Target, an Spx/MgsR family transcriptional regulator: MLFVHYPKCTTCKRAKKWLDEHQISYEERDIKENNPSLEELKEWYQRSGLPLKRFFNTSGMLYKEMKLKDKLPEMSEDEQLALLASDGMLVKRPIVVTEDQVLVGFKEAQWEEEL

Starting nanobody, numbered sequentially along the chain: QVQLVETGGGLVQPGGSLRLSCAASGFPIRKHSTGWARQVPGKGLEWVSYIDPSGEIYYQSSVKGRFTISRDNAKSTVYLQMNSLKPEDTAVYYCARFLIIEYGGGLKPIILYWGQGTQVTVSS

Backbone model:
């Protein structure tokens, strides 16, 4: 299981603690220092079944500075994926990747049911 | 499907010139920001030059005055004339289509599609 996170993020710290308390094995990946590739984001998007907007860190500084709330509706999926691949701080964290699932954001009830 | 195929790379002495060509297919180049990026050894990809849909031309400061981009919309072809080449211009050059994002009072070209690249080496 791949755990993609930003170590300084409080939500990611809670998610990591949850994984450790449940004795779940995972490989850590720093979303800033080792950001998701375009190919990974395409695969994760398809596997997740989620709207692509859910992959954006909408509370983040970059999202606000780029005015993405107003721009995303006008962008194609290819453009949105390229944008996400351009900077890991645009990507919503944490992300859990398994063979069958991609979970975006930490939702404890969801993780208890699906992990 | 978007395809971008670069040609014209090679070995040249400092102060020399090369002309790169890009055959584009799968999209109308006049309607998109299309141009060139490069990957210098030990560094990430950086944009070099592009022409936007309005026909406005942009150059990275390190190449301005030495490089000239042009296009032929009817042939779906983009060119980069590189003059006064320097050893620091040594890189793999990619034809690219860009997504342009405005933020911080400027423009950020993000590489949306690119080709396999062509090597340019500037060395004595």
């Amino acid at each position: 299981m791949l755990f993609v996170h930003y170590p300084k993020c409080t939500t990611c710290k809670r998610a990591k603690k949850w994984l450790d308390e449940h004795q779940i094995s995972y490989e850590e990946r720093d979303i800033k220092e080792n950001n998701p590739s375009l190919e990974e984001l395409k695969e994760w998007y398809q596997r997740s079944g989620l709207p692509l907007k859910r992959f954006f860190n909408t509370s983040g500084m970059l999202y606000k500075e780029m005015k993405l709330k107003d721009k995303l509706p006008e962008m194609s999926e290819d453009e949105q994926l390229a944008l996400l691949a351009s900077d890991g701080m645009l990507v919503k964290r944490p992300i859990v990747v398994t063979e069958d699932q991609v979970l975006v954001g930490f939702k404890e009830a969801q993780w208890e049911e699906e992990l | 499907q978007v395809q971008l195929v670069e040609t014209g790379g090679g070995l040249v002495q400092p102060g020399g010139s090369l002309r790169l060509s890009c055959a584009a297919s799968g999209f109308p180049i006049r309607k998109h920001s299309t141009g060139w990026a490069r990957q210098v050894p030990g560094k990430g990809l950086e944009w070099v030059s592009y022409i936007d849909p309005s026909g406005e031309i942009y150059y990275q400061s390190s190449v301005k005055g030495r490089f000239t981009i042009s296009r032929d919309n009817a042939k779906s072809t983009v060119y980069l004339q590189m003059n006064s080449l320097k050893p620091e211009d040594t890189a793999v050059y990619y034809c690219a289509r860009f997504l342009i994002i405005e933020y911080g009072g400027g423009l950020k070209p993000i590489i949306l599609y690119w080709g396999q690249g062509t090597q340019v080496t500037v060395s004595s």

All structures and binding outcomes here are predicted, not measured.

## Step 1

The mutations are I to T at position 57 and L to V at position 112; the predicted classification is strongly affinity-enhancing. In CDR3, V112 keeps leucine's packing against target D78 and E79 and adds A82, so the shorter, branched side chain may fit more snugly. Position 57, in CDR2, makes no lasting contact either way, though its contribution cannot be excluded. Both mutations carry forward into the reference, the best design so far.

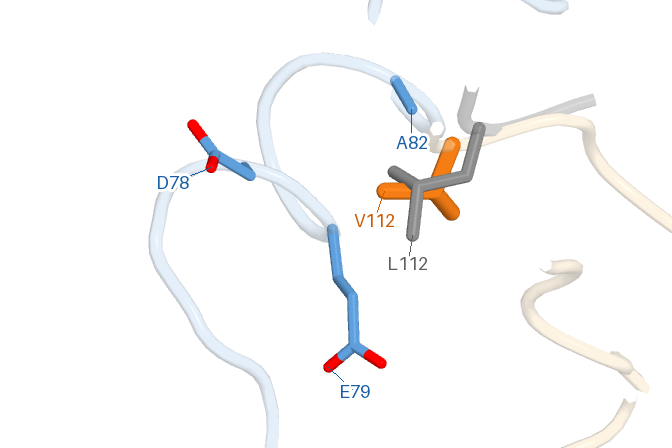
L to V at position 112 beside target D78, E79 and A82, with the old side chain gray, the new one orange and target residues blue. Only one of the repeated predictions is pictured each time, with dashes for its possible hydrogen bonds; only those that persist from model to model count as bonds in the text.

## Step 2

Binding-wise, the variant with I to F at position 101 and I to V at position 110 is predicted to be severely impaired. Within CDR3, F101 reaches beyond target M66 to L68, K71, M75 and L83, while V110 loses target A82. Binder V112 and Y113 both let go of target D78, suggesting that the broader contact comes at a cost elsewhere.

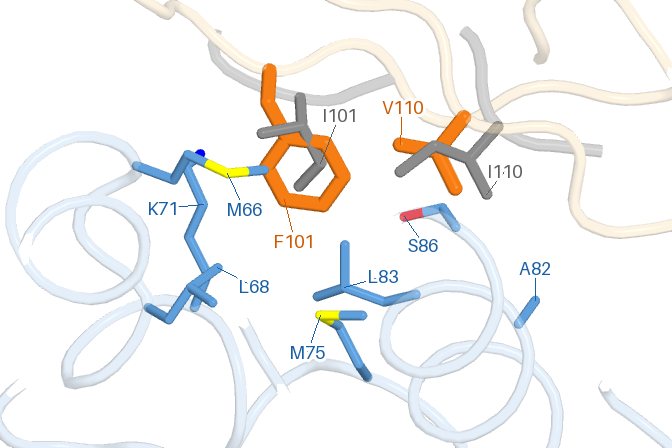
I to F at position 101 and I to V at position 110, with target M66, M75, A82 and L83.

## Step 3

Relative to the reference, I to D at position 101 with I to V at position 111 makes a far poorer predicted binder. No reliable pose emerges. Binder I111 only grazes target A82, so the likelier cause is placing a charge where I101 meets the hydrophobic target M66.

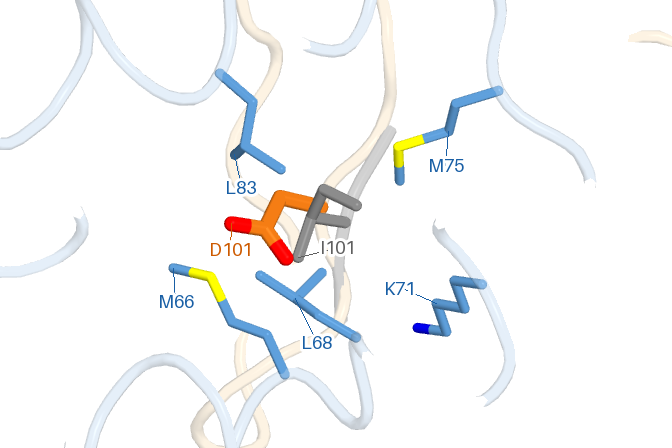
I to D at position 101, overlaid on the reference pose near target M66, M75 and L83.

## Step 4

Mutating I to L at position 101 and I to W at position 111 is classed as strongly affinity-reducing in the prediction. Binder L101 trades target M66 for L83, and W111, despite its bulk, still only brushes target A82. Hydrophobicity alone seems insufficient at position 101; shape may matter too.

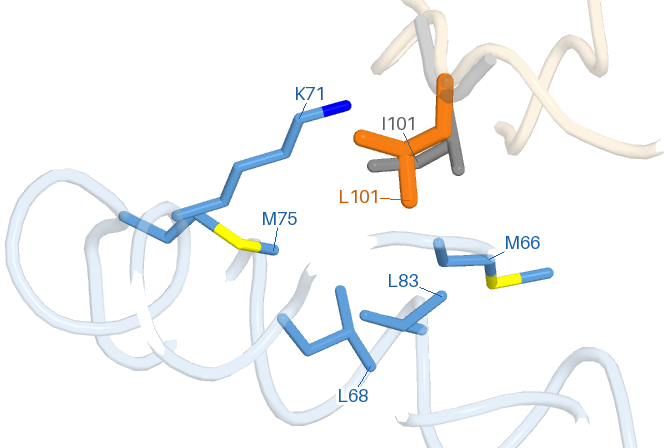
I to L at position 101, with target M66, M75 and L83.

## Step 5

Modelled binding with I to F at position 101 and I to A at position 111 is greatly impaired. F101 again spreads across the target from M66 to L83, and A111 stays peripheral. Binder I110 loses target A82, while V112's packing and Y113's hydrogen bond to target D78 disappear. As in step 2, the ring may displace the rest of the loop.

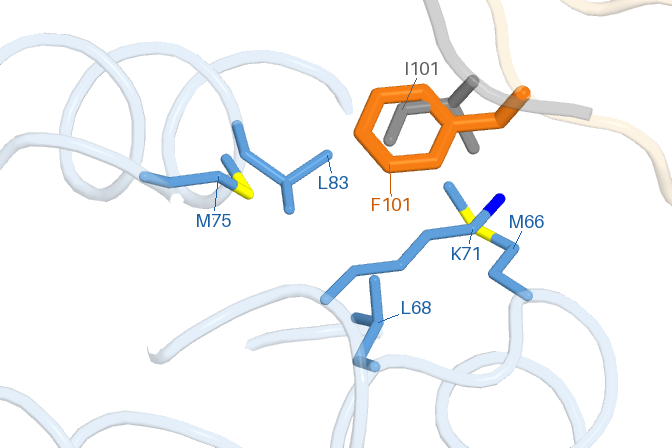
I to F at position 101, with target M66, L68, K71, M75 and L83.

## Step 6

Compared with the reference, R to K at position 97 and Y to W at position 103 give a much poorer predicted binder. In CDR3, K97 loses arginine's faint contact with target E79. W103 retains target L62, E65 and M66 and even adds a hydrogen bond to E65, so the contacts do not explain a drop this large.

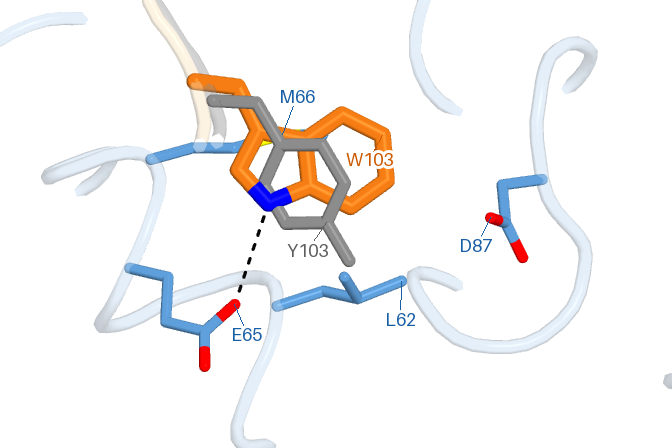
Y to W at position 103, with target L62, E65, M66 and D87.

## Step 7

For I to L at position 101 with Y to N at position 113, the computed classification is affinity-reducing. L101 again leaves target M66, this time for M75 and L83. The short N113 hardly reaches target D78, where tyrosine both packs and hydrogen-bonds. Either loss could account for the decline.

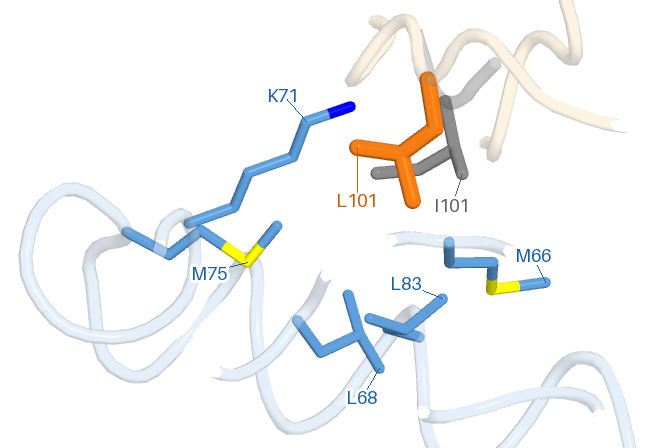
I to L at position 101, near target M66, M75 and L83.

## Step 8

Binding-wise, the variant with E to S at position 56 and G to R at position 106 is predicted to be improved. Neither site, in CDR2 and CDR3 respectively, holds a steady contact before or after, so their contacts offer no explanation. The more positive net charge may suit a site bearing target E65, D78 and E79. Both mutations join the reference.

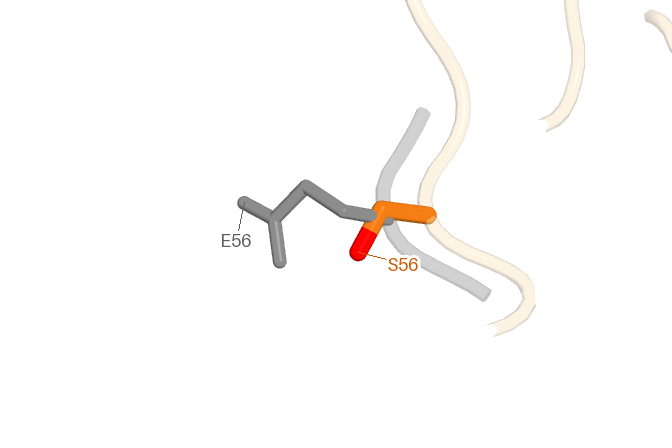
E to S at position 56, with no target residue near enough to draw.

## Step 9

Against the new reference, L to K at position 99 and I to N at position 110 make a far poorer predicted binder. In CDR3, K99 exchanges packing on target M75 and E79 for a salt bridge to E79, while binder R97 loses the bridge it makes there in the reference. N110 hydrogen-bonds to the target backbone but gives up A82 and S86, and the pose shifts. The new polar bonds apparently cannot replace hydrophobic packing.

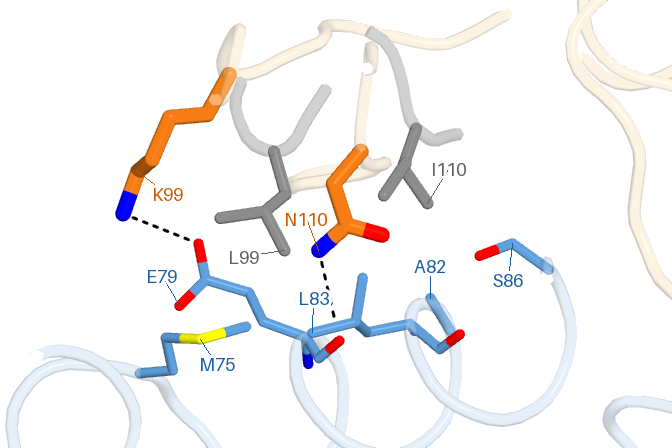
L to K at position 99 and I to N at position 110, with target M75, E79, A82, L83 and S86.

## Step 10

The mutations are I to Q at position 110 and Y to F at position 113; the predicted classification is sharply affinity-reducing. The complex cannot be placed with confidence. Glutamine brings a polar group to target A82 and L83, and phenylalanine lacks the hydroxyl for bonding to target D78, so both are plausible causes.

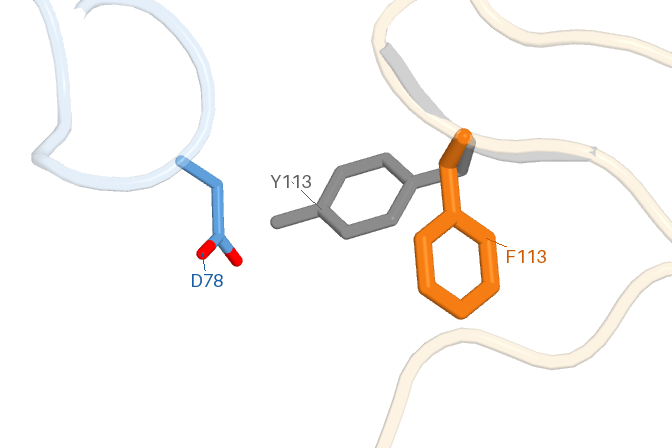
Y to F at position 113, overlaid on the reference pose beside target D78.

## Step 11

Computed binding with I to V at position 100 and I to F at position 101 is impaired. Position 100 has no lasting target contact in either form. F101 makes its usual broad contacts, but binder L99 loses target E79. Each F101 variant so far sheds a contact elsewhere, which suggests the ring is too bulky.

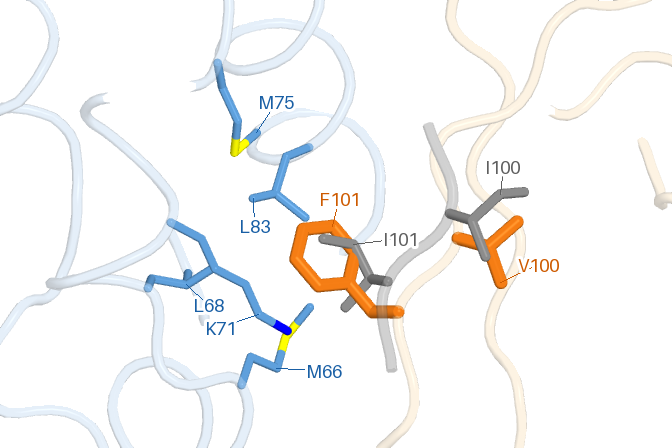
I to V at position 100 and I to F at position 101, with target M66, M75 and L83.

## Step 12

Relative to the reference, L to F at position 99 with V to N at position 112 yields a much weaker predicted binder. F99 keeps target M75 and E79, but N112 leaves target D78 and only skims E79 and A82. Binder R97's salt bridge and Y113's packing also go. Polar asparagine may seat this end of CDR3 poorly, or the ring may crowd it.

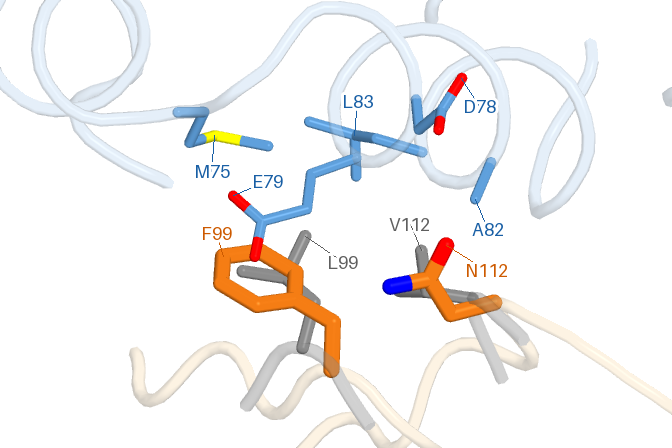
L to F at position 99 and V to N at position 112, with target M75, D78, E79 and A82.

## Step 13

Mutating I to W at position 110 and Y to R at position 113 is predicted to be strongly affinity-reducing. There is no dependable pose to interpret. Tryptophan may be too large for isoleucine's place against target A82, L83 and S86, and arginine may not reproduce tyrosine's fit on target D78.

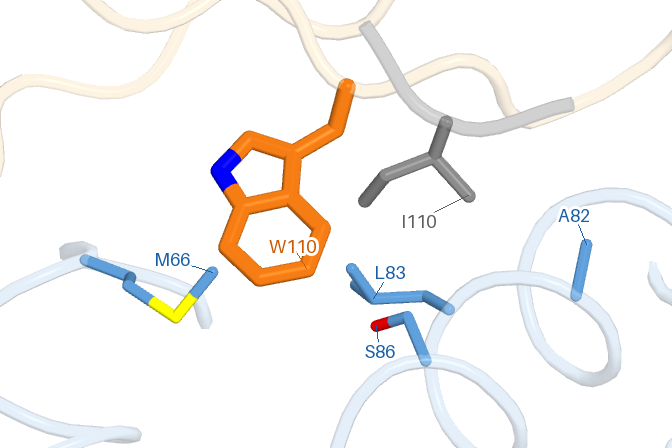
I to W at position 110, with target M66, A82, L83 and S86.

## Step 14

Binding-wise, the variant with Y to M at position 103 and Y to K at position 113 is modelled as heavily impaired. M103 keeps target M66 but swaps L62 for E65. K113 scarcely meets target D78 despite their opposite charges, and binder R97 loses its salt bridge. Removing either aromatic ring could be responsible.

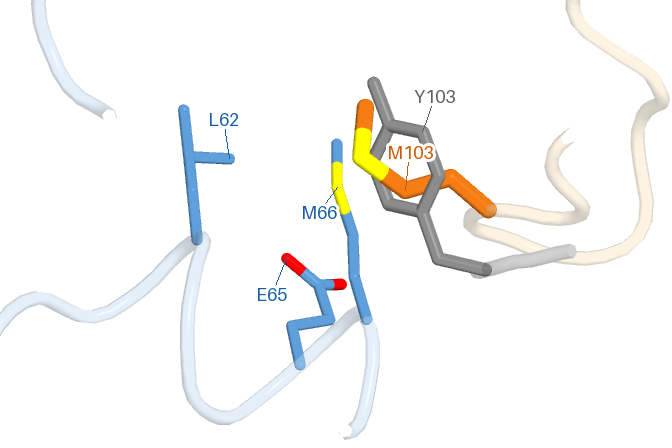
Y to M at position 103, with target L62, E65 and M66.

## Step 15

Compared with the reference, L to M at position 99 and Y to K at position 113 give a far poorer predicted binder. M99 preserves leucine's contacts, and K113 now forms a salt bridge with target D78. However, binder R97 loses its bridge to target E79, and V112 loses target A82. Charge pairing seems a poor substitute for tyrosine's packing and hydrogen bond.

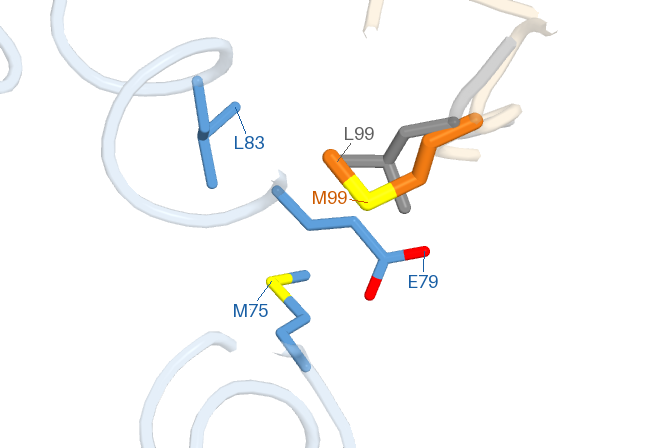
L to M at position 99, with target M75, E79 and L83.

## Step 16

For I to E at position 110 with I to T at position 111, the computed classification is strongly affinity-reducing. No convincing pose is found. Since binder position 111 is marginal to the interface, the likelier problem is burying glutamate's charge against target A82 and L83.

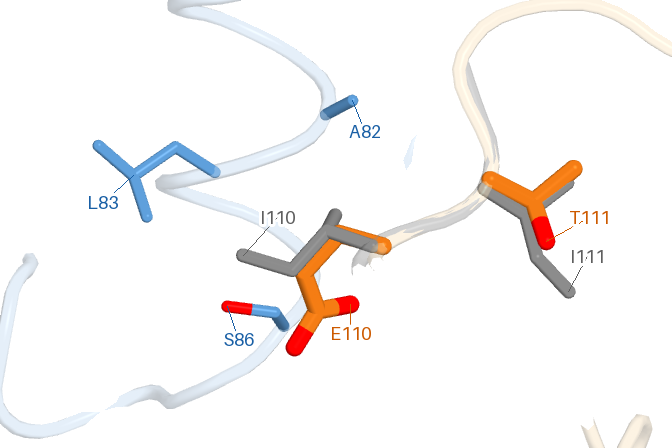
I to E at position 110 and I to T at position 111, overlaid on the reference pose by target A82, L83 and S86.

## Step 17

Predicted binding with L to V at position 99 and Y to M at position 103 is severely impaired. The pose is uncertain, so any explanation is tentative. Valine may fall short of target M75 and E79, while methionine lacks the ring that rests on target L62 and M66.

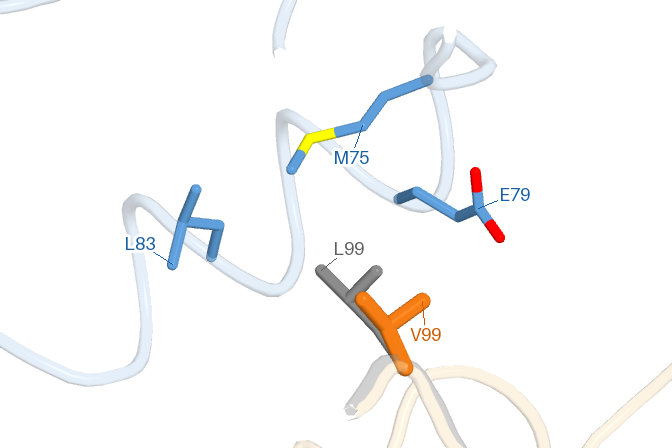
L to V at position 99, overlaid on the reference pose near target M75, E79 and L83.

## The final design and what the target favors

The best design is the step 8 reference, predicted to bind far better than the start, with a confidently modelled interface. It carries E to S at position 56, I to T at position 57, G to R at position 106 and L to V at position 112.

Final sequence: QVQLVETGGGLVQPGGSLRLSCAASGFPIRKHSTGWARQVPGKGLEWVSYIDPSGSTYYQSSVKGRFTISRDNAKSTVYLQMNSLKPEDTAVYYCARFLIIEYGGRLKPIIVYWGQGTQVTVSS

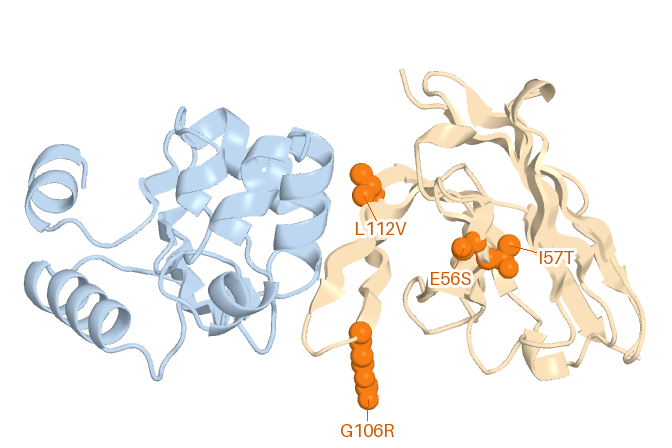
The whole final complex, with the target pale blue, the binder pale orange and side chains that differ from the start as orange spheres.

The predictions favor a largely hydrophobic CDR3 lying against the target's helices, although paired mutations leave each single preference an inference. Medium aliphatic side chains suit the center: binder L99 on target M75 and E79, I101 on target M66, and I110 on target A82, L83 and S86. Compact V112 fits against target D78, E79 and A82.

Around these, the models favor tyrosine at position 103 for target L62 and M66, tyrosine at 113 to pack and hydrogen-bond with target D78, and arginine at 97 to pair with target E79. Binder framework W114 rests on target L38. Added positive charge may help outside the contact surface.

The predictions argue against polar or charged replacements at the aliphatic positions, larger rings at 101 or 110, leucine at 101, and giving up either tyrosine. They do not favor a new contact when it comes with the loss of the existing hold on target D78 and E79.